The target is PqqD, coenzyme PQQ synthesis protein D from bacteria, and the binder is a nanobody whose residues are numbered straight along the chain. Every structure and binding effect here comes from computation, not from an experiment.

Target sequence: MPTSNQEVLSIVFRILEGLEYEVSPEGIVTILEKQEHKVQKFFRRLRFNIPKYKRISLDEYGSYIFLQIDGMKTVKDIGEKLEAKYGDKAQPLYERLLLFLNHIEVNCHYIEKINF
Starting nanobody: QVQLVESGGGLVQAGGSLRLSCAASGRTFSIYEMGWFRQAPGKEREFVAAISWSSGRTYYADSVKGRFTISRDNAKNTVYLQMNSLKPEDTAVYYCAANDGFFGIVQDERFYDYWGQGTQVTVSS

This is the structural model for those sequences.
Amino acid sequence: MPTSNQEVLSIVFRILEGLEYEVSPEGIVTILEKQEHKVQKFFRRLRFNIPKYKRISLDEYGSYIFLQIDGMKTVKDIGEKLEAKYGDKAQPLYERLLLFLNHIEVNCHYIEKINF
Amino acid sequence: QVQLVESGGGLVQAGGSLRLSCAASGRTFSIYEMGWFRQAPGKEREFVAAISWSSGRTYYADSVKGRFTISRDNAKNTVYLQMNSLKPEDTAVYYCAANDGFFGIVQDERFYDYWGQGTQVTVSS
């Protein structure tokens, strides 16, 4: 079945269970990615000072979008909140929103679609 | 349609300072974020610092926080990286990068659309 723009706007995402992140007082999200590379684990066993987490900061707009992902809001709902908060600065709104959501789902594995 | 040109690299003793510049030209009104990445020989390119064009908010890699300061001059479409207390491990080619979109991951190079040619920074012990 072809996916229409209407179907994409109805998608609901959730943040993957176990994803660790911090939110600054200014609302900036930092993702804490575990560094599970075999070499890094080896050096930790030898008590070398290798950080357990890599810190990945989202920008202002990415942080706001991420914080709207609650397993209940659709893409359309999130877009309406972006437009209300940022107005013209968010344009072109849905193109940018969908690119970001697809990236953090497919490439980063921070979120997933909810299938109903 | 944005061109980025880095300058200010060079050879410096450990503990010293350098100031990198990145001048943007072309369709600069569309730039949203600018930043610096670096690549040491045999390593993957890594994030250093970034600044939001609209808000001025700054972001730093943990390895440079407290030593490096990113700033901007909107009138000149230029971003600066002030590097203090330099260490031999800061030796790398430093690349300026920019995006004309927002909704990104500051530290992910895939969200940067434009890249400079790089400038070499070498820190001797």
């Amino acid at each position: 079945m072809p996916t229409s723009n209407q179907e994409v706007l109805s998608i609901v995402f959730r943040i993957l269970e176990g994803l660790e992140y911090e939110v600054s007082p200014e609302g900036i999200v930092t993702i804490l990615e575990k560094q599970e590379h075999k070499v890094q684990k080896f050096f930790r066993r030898l008590r070398f000072n290798i950080p357990k987490y890599k810190r990945i900061s989202l920008d202002e707009y990415g942080s706001y979008i991420f914080l709207q992902i609650d397993g209940m809001k659709t893409v359309k709902d999130i877009g309406e909140k972006l437009e209300a908060k940022y107005g013209d600065k968010a344009q072109p709104l849905y193109e940018r929103l969908l690119l970001f959501l697809n990236h953090i789902e497919v490439n980063c594995h921070y979120i997933e679609k909810i299938n109903f | 349609q944005v061109q980025l040109v880095e300058s200010g690299g060079g050879l410096v003793q450990a503990g010293g300072s350098l100031r990198l510049s990145c001048a943007a030209s072309g369709r600069t009104f569309s730039i949203y974020e600018m930043g610096w990445f670096r690549q040491a020989p045999g390593k993957e390119r890594e994030f250093v610092a970034a600044i939001s064009w609209s808000s001025g908010r700054t972001y730093y890699a943990d390895s440079v926080k407290g030593r490096f300061t990113i700033s901007r001059d909107n009138a000149k479409n230029t971003v600066y990286l002030q590097m203090n207390s330099l260490k031999p491990e800061d030796t790398a080619v430093y690349y300026c990068a920019a995006n004309d979109g927002f909704f990104g991951i500051v530290q992910d190079e895939r969200f940067y659309d434009y890249w400079g040619q790089g400038t070499q920074v070498t820190v001797s012990s």

In the starting model, the nanobody's long CDR3 does most of the work. F103 sits among the target's Y61, I65, L82, A90, R96 and F100, while G104 and V106 pair backbone to backbone with the target's D59 and S57. Nearby, D108 hydrogen-bonds to the target's H103. In CDR2, S52 and S55 hydrogen-bond to the target's E60, and R57 lies against its E26 and I28. One awkward spot is E33 in CDR1, an acid close to two target acids, D59 and E60.

Problem: If Y59H/G104A were made, would predicted binding to PqqD suffer?
Solution: No, it is predicted to hold steady, so the starting design remains the current lead. In CDR3, A104 loses G104's backbone hydrogen bonds to the target's D59. In CDR2, Y59 made only light contact, and H59 makes none that lasts. The pose shifts, and D108 gains a salt bridge to the target's K54, which may offset the losses.

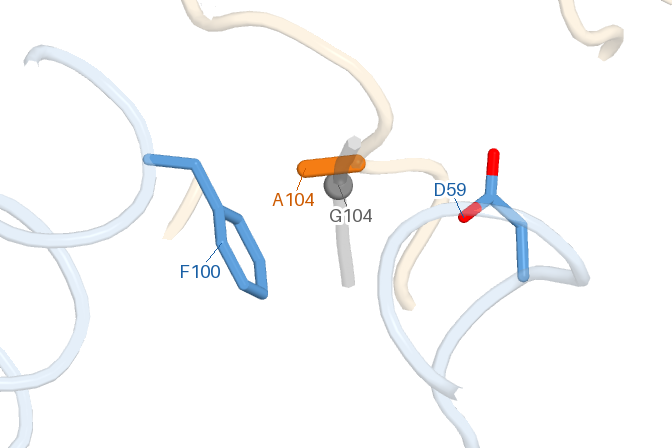
G104A beside target residues D59 and F100, with the old side chain gray, the new one orange and the target blue. Only one of the repeated predictions is pictured each time, with dashes for its possible hydrogen bonds; the text goes by what most predictions agree on, which may be fewer bonds.

Problem: True or false: R57M/R110K would boost the binder's predicted affinity for PqqD.
Solution: False; predicted affinity stays level, and the lead is unchanged. M57 in CDR2 keeps its contact with the target's I28 but leaves E26, and K110 in CDR3 loses R110's contact with H103. Meanwhile, Y59 gains a hydrogen bond to the backbone of the target's E60. Gains and losses plausibly cancel.

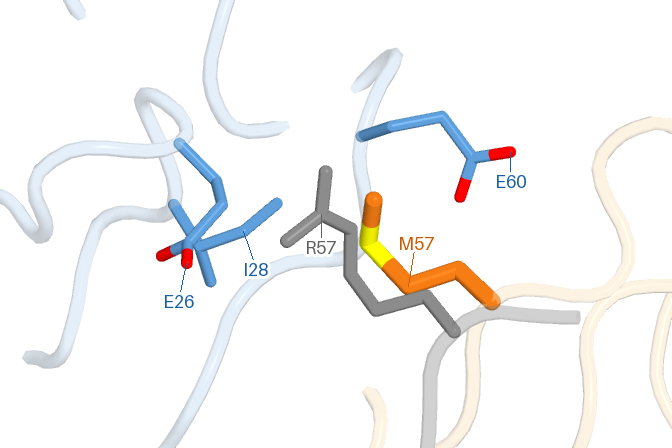
R57M near target residues E26, I28 and E60.

Problem: quick q: does S55R/D108K make the binder bind PqqD better, as modelled?
Solution: No, it is predicted to bind worse, so the lead stays put. Before the change, S55 (CDR2) hydrogen-bonds to the target's E60 and D108 (CDR3) to its H103. The model can't place either new side chain reliably, so the new contacts explain little. Swapping an acid for a base beside H103 may hurt, but the two mutations aren't separated.

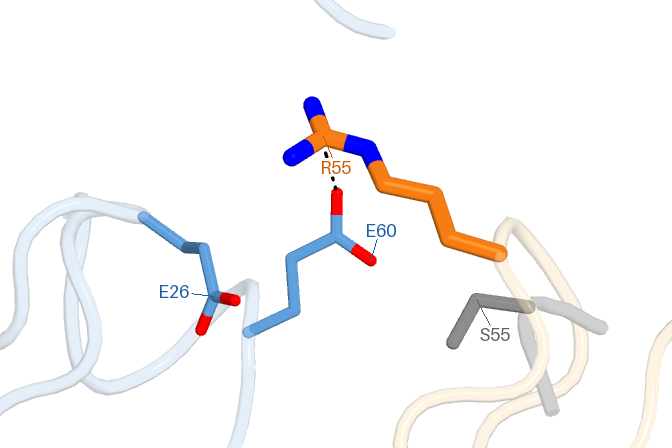
S55R near target residues E26 and E60.

Problem: what's E33M/S55T/F103Y likely to do to predicted binding?
Solution: Likely enhance it, and all three mutations carry forward into a new lead. M33 in CDR1 takes a negative charge away from the target's D59 and E60, which probably eases repulsion. T55 in CDR2 keeps the hydrogen bond to E60. In CDR3, Y103 still packs against Y61, I65, R96 and F100, and its side chain adds a hydrogen bond to the backbone of A90. The trial can't say which mutation matters most.

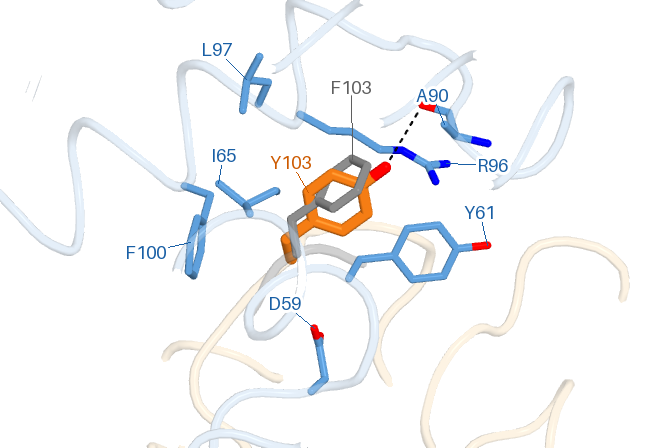
F103Y among target residues D59, Y61, I65, A90, R96, L97 and F100.

Problem: Is Y59K/R110G expected to increase the affinity of the binder for PqqD?
Solution: No; a decrease is expected, and the lead stands. In the lead, Y59 (CDR2) rests on the target's S57, and R110 (CDR3) only grazes H103. Neither replacement gets a dependable placement, so the contacts don't explain the drop. Losing the tyrosine's aromatic ring is one possible cause.

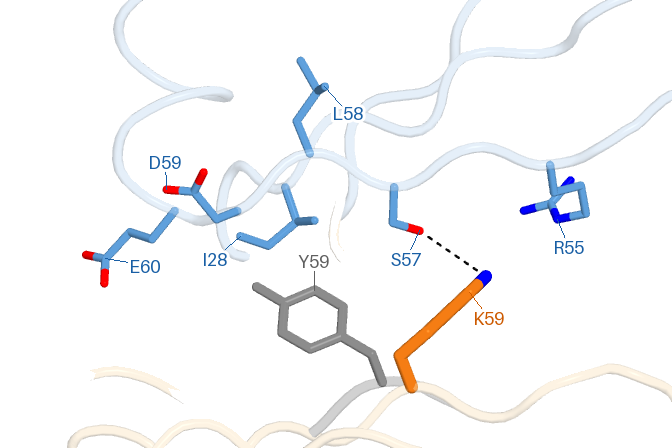
Y59K near target residues I28, R55, S57, L58, D59 and E60.

Problem: Should R57I be avoided?
Solution: No, it is predicted to boost binding by a large margin, and I57 joins the lead. R57, in CDR2, forms a salt bridge with the target's E26 and lies against I28. I57 gives up the salt bridge but touches both residues. Since this is a single mutation, the gain belongs to it: a greasy side chain probably suits I28 better than a charged one.

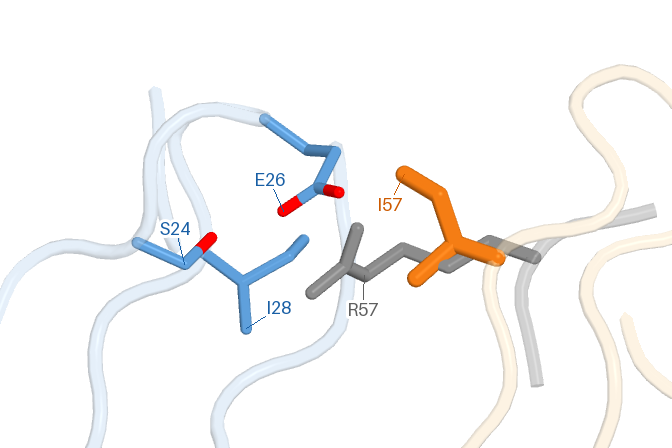
R57I near target residues S24, E26 and I28.

Problem: If Y103V were made, would predicted binding to PqqD suffer?
Solution: Yes, binding is predicted to suffer, so Y103 stays. This CDR3 tyrosine packs against the target's D59, Y61, I65, R96 and F100. The smaller valine keeps Y61, R96 and F100 but loses D59 and I65. It probably fills the site less well.

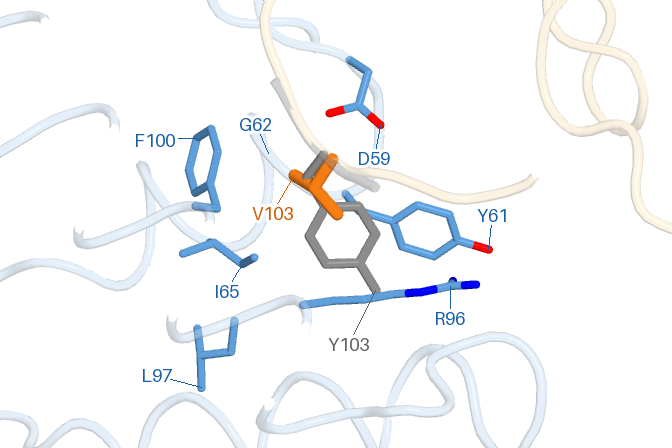
Y103V among target residues D59, Y61, G62, I65, R96, L97 and F100.

Problem: True or false: Y59F/G101W would boost the binder's predicted affinity for PqqD.
Solution: False; predicted affinity goes down sharply, and the lead keeps both original residues. In CDR2, F59 holds the same contacts as Y59, with the target's I28 and S57. In CDR3, G101 offers a backbone hydrogen bond to R96, whereas W101 only packs against that arginine. The bulky tryptophan is the likelier culprit, though the pair was never split.

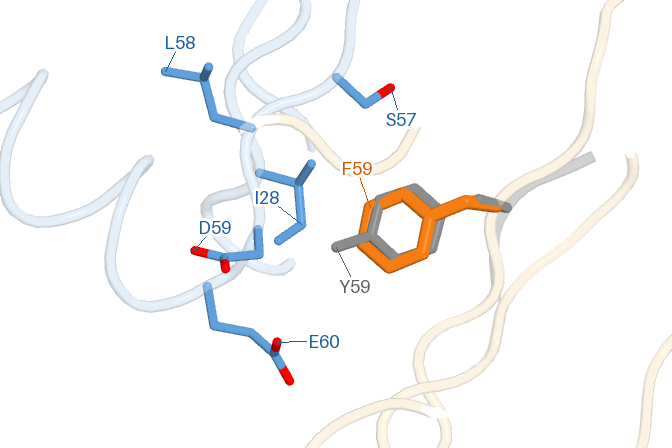
Y59F near target residues I28, S57, L58, D59 and E60.

Problem: quick q: does F102L/Y103K make the binder bind PqqD better, as modelled?
Solution: No, it is predicted to bind far worse, and the lead doesn't move. Both positions are in CDR3. L102 trades F102's contact with the target's L99 for Y61. K103 loses all of Y103's packing and keeps only a backbone hydrogen bond to D59. A charged, non-aromatic side chain probably fits poorly beside Y61, I65 and F100, but the mutations came together.

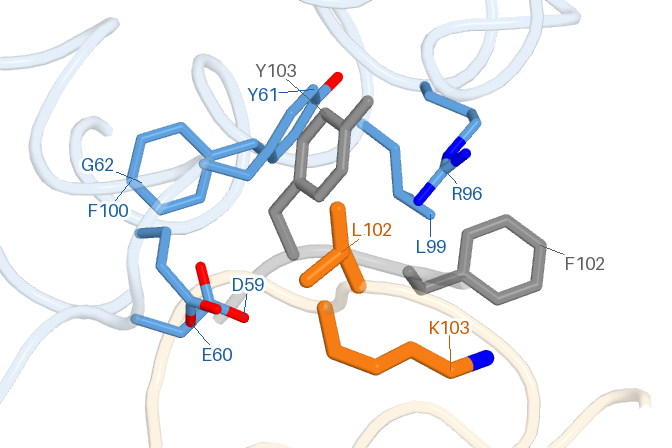
Y103K and F102L near target residues D59, E60, Y61, G62, R96, L99 and F100.

Problem: what's Y59H/F102Y likely to do to predicted binding?
Solution: Likely nothing, so the lead is unchanged. H59 in CDR2 stays on the target's I28 but drops S57. Y102 in CDR3 keeps L99 and adds packing on E95 and R96, plus a hydrogen bond to E95. Those extra contacts bring no predicted gain, perhaps because the changes offset each other.

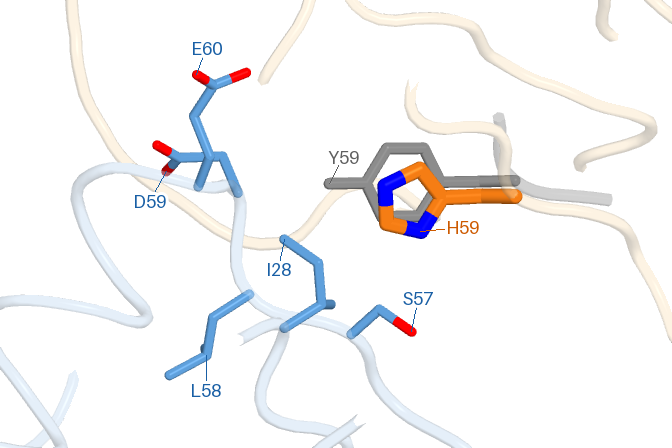
Y59H near target residues I28, S57, L58, D59 and E60.

Problem: Is I57V/F102L/Y103S expected to increase the affinity of the binder for PqqD?
Solution: No; a large decrease is expected, and the lead holds. V57 in CDR2 keeps the target's I28 but loses E26. In CDR3, L102 still touches L99, while S103 hydrogen-bonds to D59 and R96 but packs only on F100. Serine is probably too small to replace the tyrosine's packing, although three mutations share the blame.

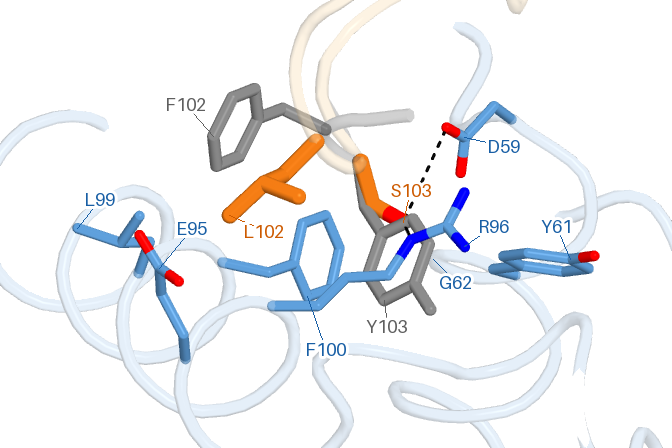
Y103S and F102L near target residues D59, Y61, G62, E95, R96, L99 and F100.

Problem: Should F102L be avoided?
Solution: Not necessarily; it's predicted to be neutral, and F102 stays in the lead. This CDR3 phenylalanine packs on the target's L99, while L102 leaves it and only brushes D59 and R96. Tested alone, the swap costs nothing noticeable, so the L99 contact probably contributes little.

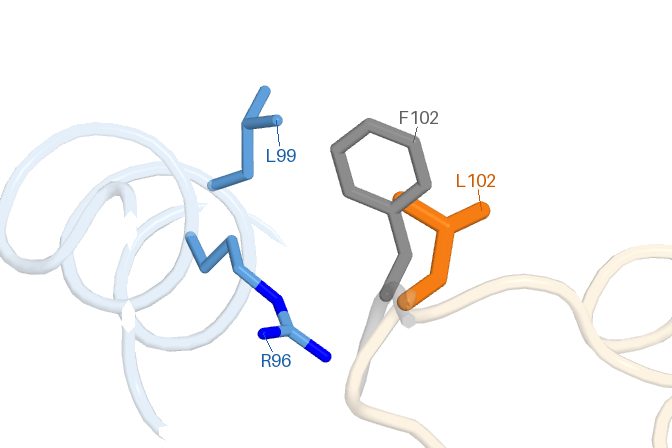
F102L near target residues R96 and L99.

Problem: If Y59R/F111W were made, would predicted binding to PqqD suffer?
Solution: Yes, binding is predicted to suffer badly, so the lead stays as it is. Y59 in CDR2 packs on the target's I28 and S57, and F111 in CDR3 packs on D59. Neither new side chain has a trustworthy position, so the contacts can't show why. A charged arginine may be a poor stand-in for tyrosine beside I28.

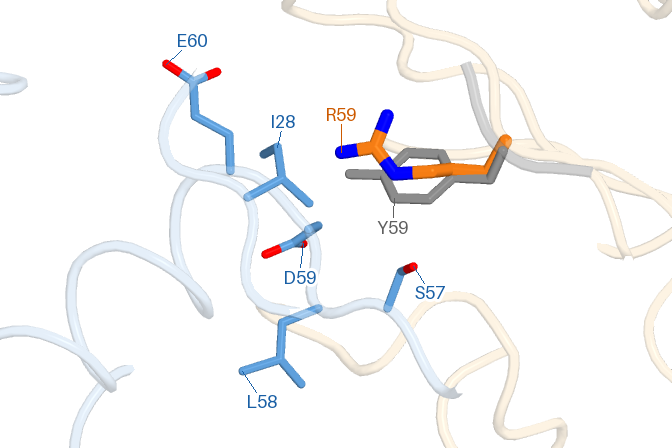
Y59R near target residues I28, S57, L58, D59 and E60.

Problem: True or false: G101L/Y103F would boost the binder's predicted affinity for PqqD.
Solution: False; predicted affinity goes down by a wide margin, and neither mutation is kept. In CDR3, F103 retains most of Y103's packing and adds the target's L82 and L97, but leaves D59. L101 packs on R96 but loses G101's backbone hydrogen bond to it. The added bulk at 101 may be the problem, though the pair leaves that open.

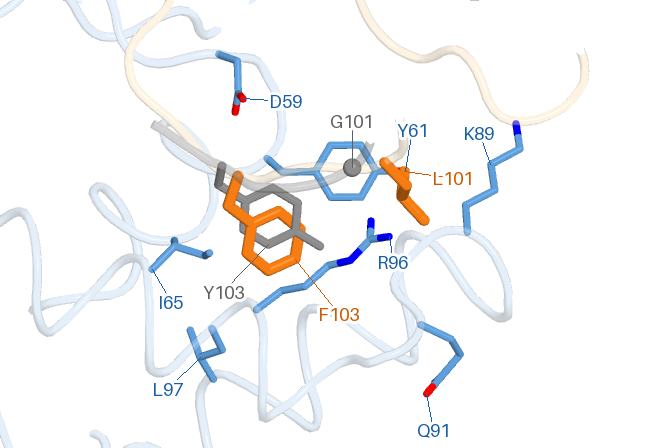
Y103F and G101L near target residues D59, Y61, I65, K89, Q91, R96 and L97.

Problem: quick q: does F102S/D108E make the binder bind PqqD better, as modelled?
Solution: Yes, predicted binding goes up, and both mutations enter the lead. S102 in CDR3 has no lasting contact with the target. D108, also in CDR3, has none in the lead either, but E108 hydrogen-bonds to the target's H103. The longer acid probably reaches what the shorter one misses, though S102's share is unknown.

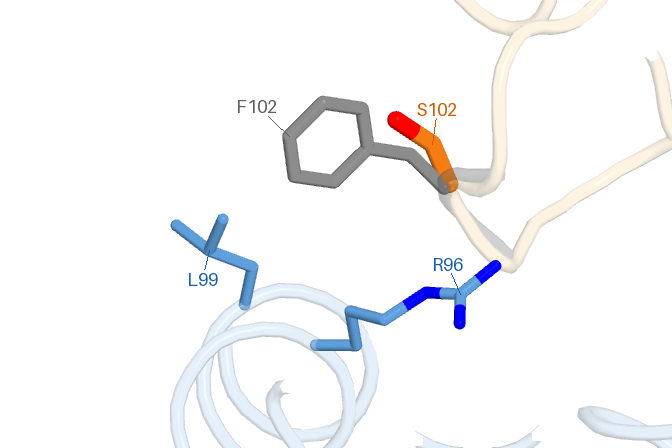
F102S near target residues R96 and L99.

Problem: what's I105Y likely to do to predicted binding?
Solution: Likely diminish it, and by a lot, so I105 stays. This CDR3 isoleucine packs on the target's I56. Y105 touches more: I56, L58, H103, C108 and Y110. Yet I57 loses E26 and Y103 loses L97, so the larger ring may disturb its neighbors.

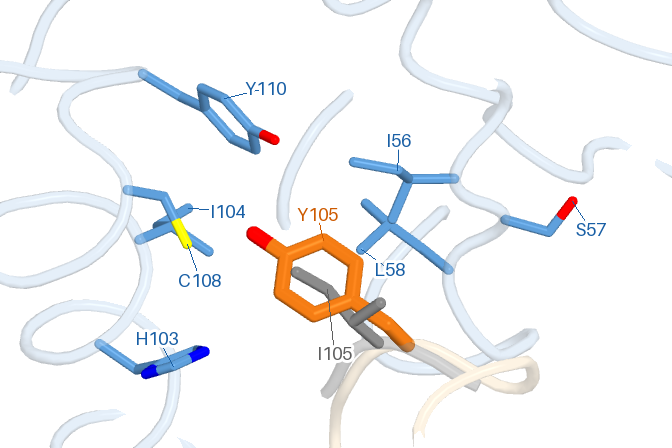
I105Y near target residues I56, S57, L58, H103, I104, C108 and Y110.

The overall best is therefore the start plus E33M/S55T/R57I/F102S/F103Y/D108E, predicted to bind far better than the starting design.

Final nanobody: QVQLVESGGGLVQAGGSLRLSCAASGRTFSIYMMGWFRQAPGKEREFVAAISWSTGITYYADSVKGRFTISRDNAKNTVYLQMNSLKPEDTAVYYCAANDGSYGIVQEERFYDYWGQGTQVTVSS

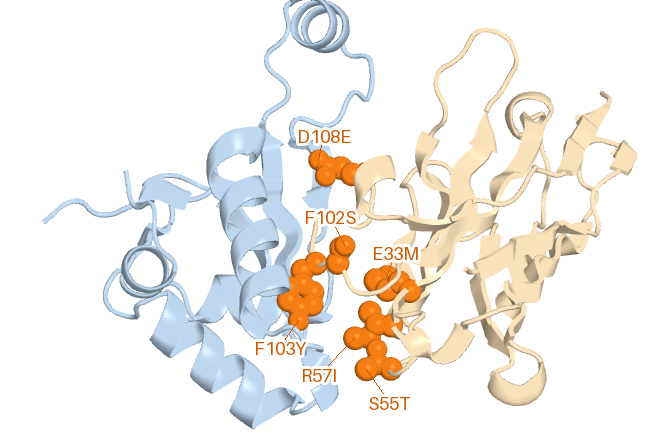
The whole final complex, with PqqD pale blue, the nanobody pale orange and the changed side chains as orange spheres.

What does PqqD want from this binder? The predictions favor a large aromatic residue at 103, set among the target's Y61, I65, R96, L97 and F100. Valine alone weakens binding there, and lysine and serine fare badly in combinations. They also favor isoleucine at 57, against E26 and I28, and isoleucine over tyrosine at 105, against I56.

Other lessons are less certain because mutations were paired. Glycine looks best kept at 101, where its backbone meets R96. At 108, an acid that reaches H103 looks better than a lysine. Methionine at 33 avoids placing an acid near D59 and E60, and threonine at 55 keeps the hydrogen bond to E60. At 59, lysine and arginine both appear in losing pairs, while histidine appears in two neutral ones, so tyrosine is a sensible default.

Position 102 is forgiving: leucine alone is neutral, and serine sits in the final design. Above all, don't just count contacts. I105Y gains several and is still predicted to bind far worse.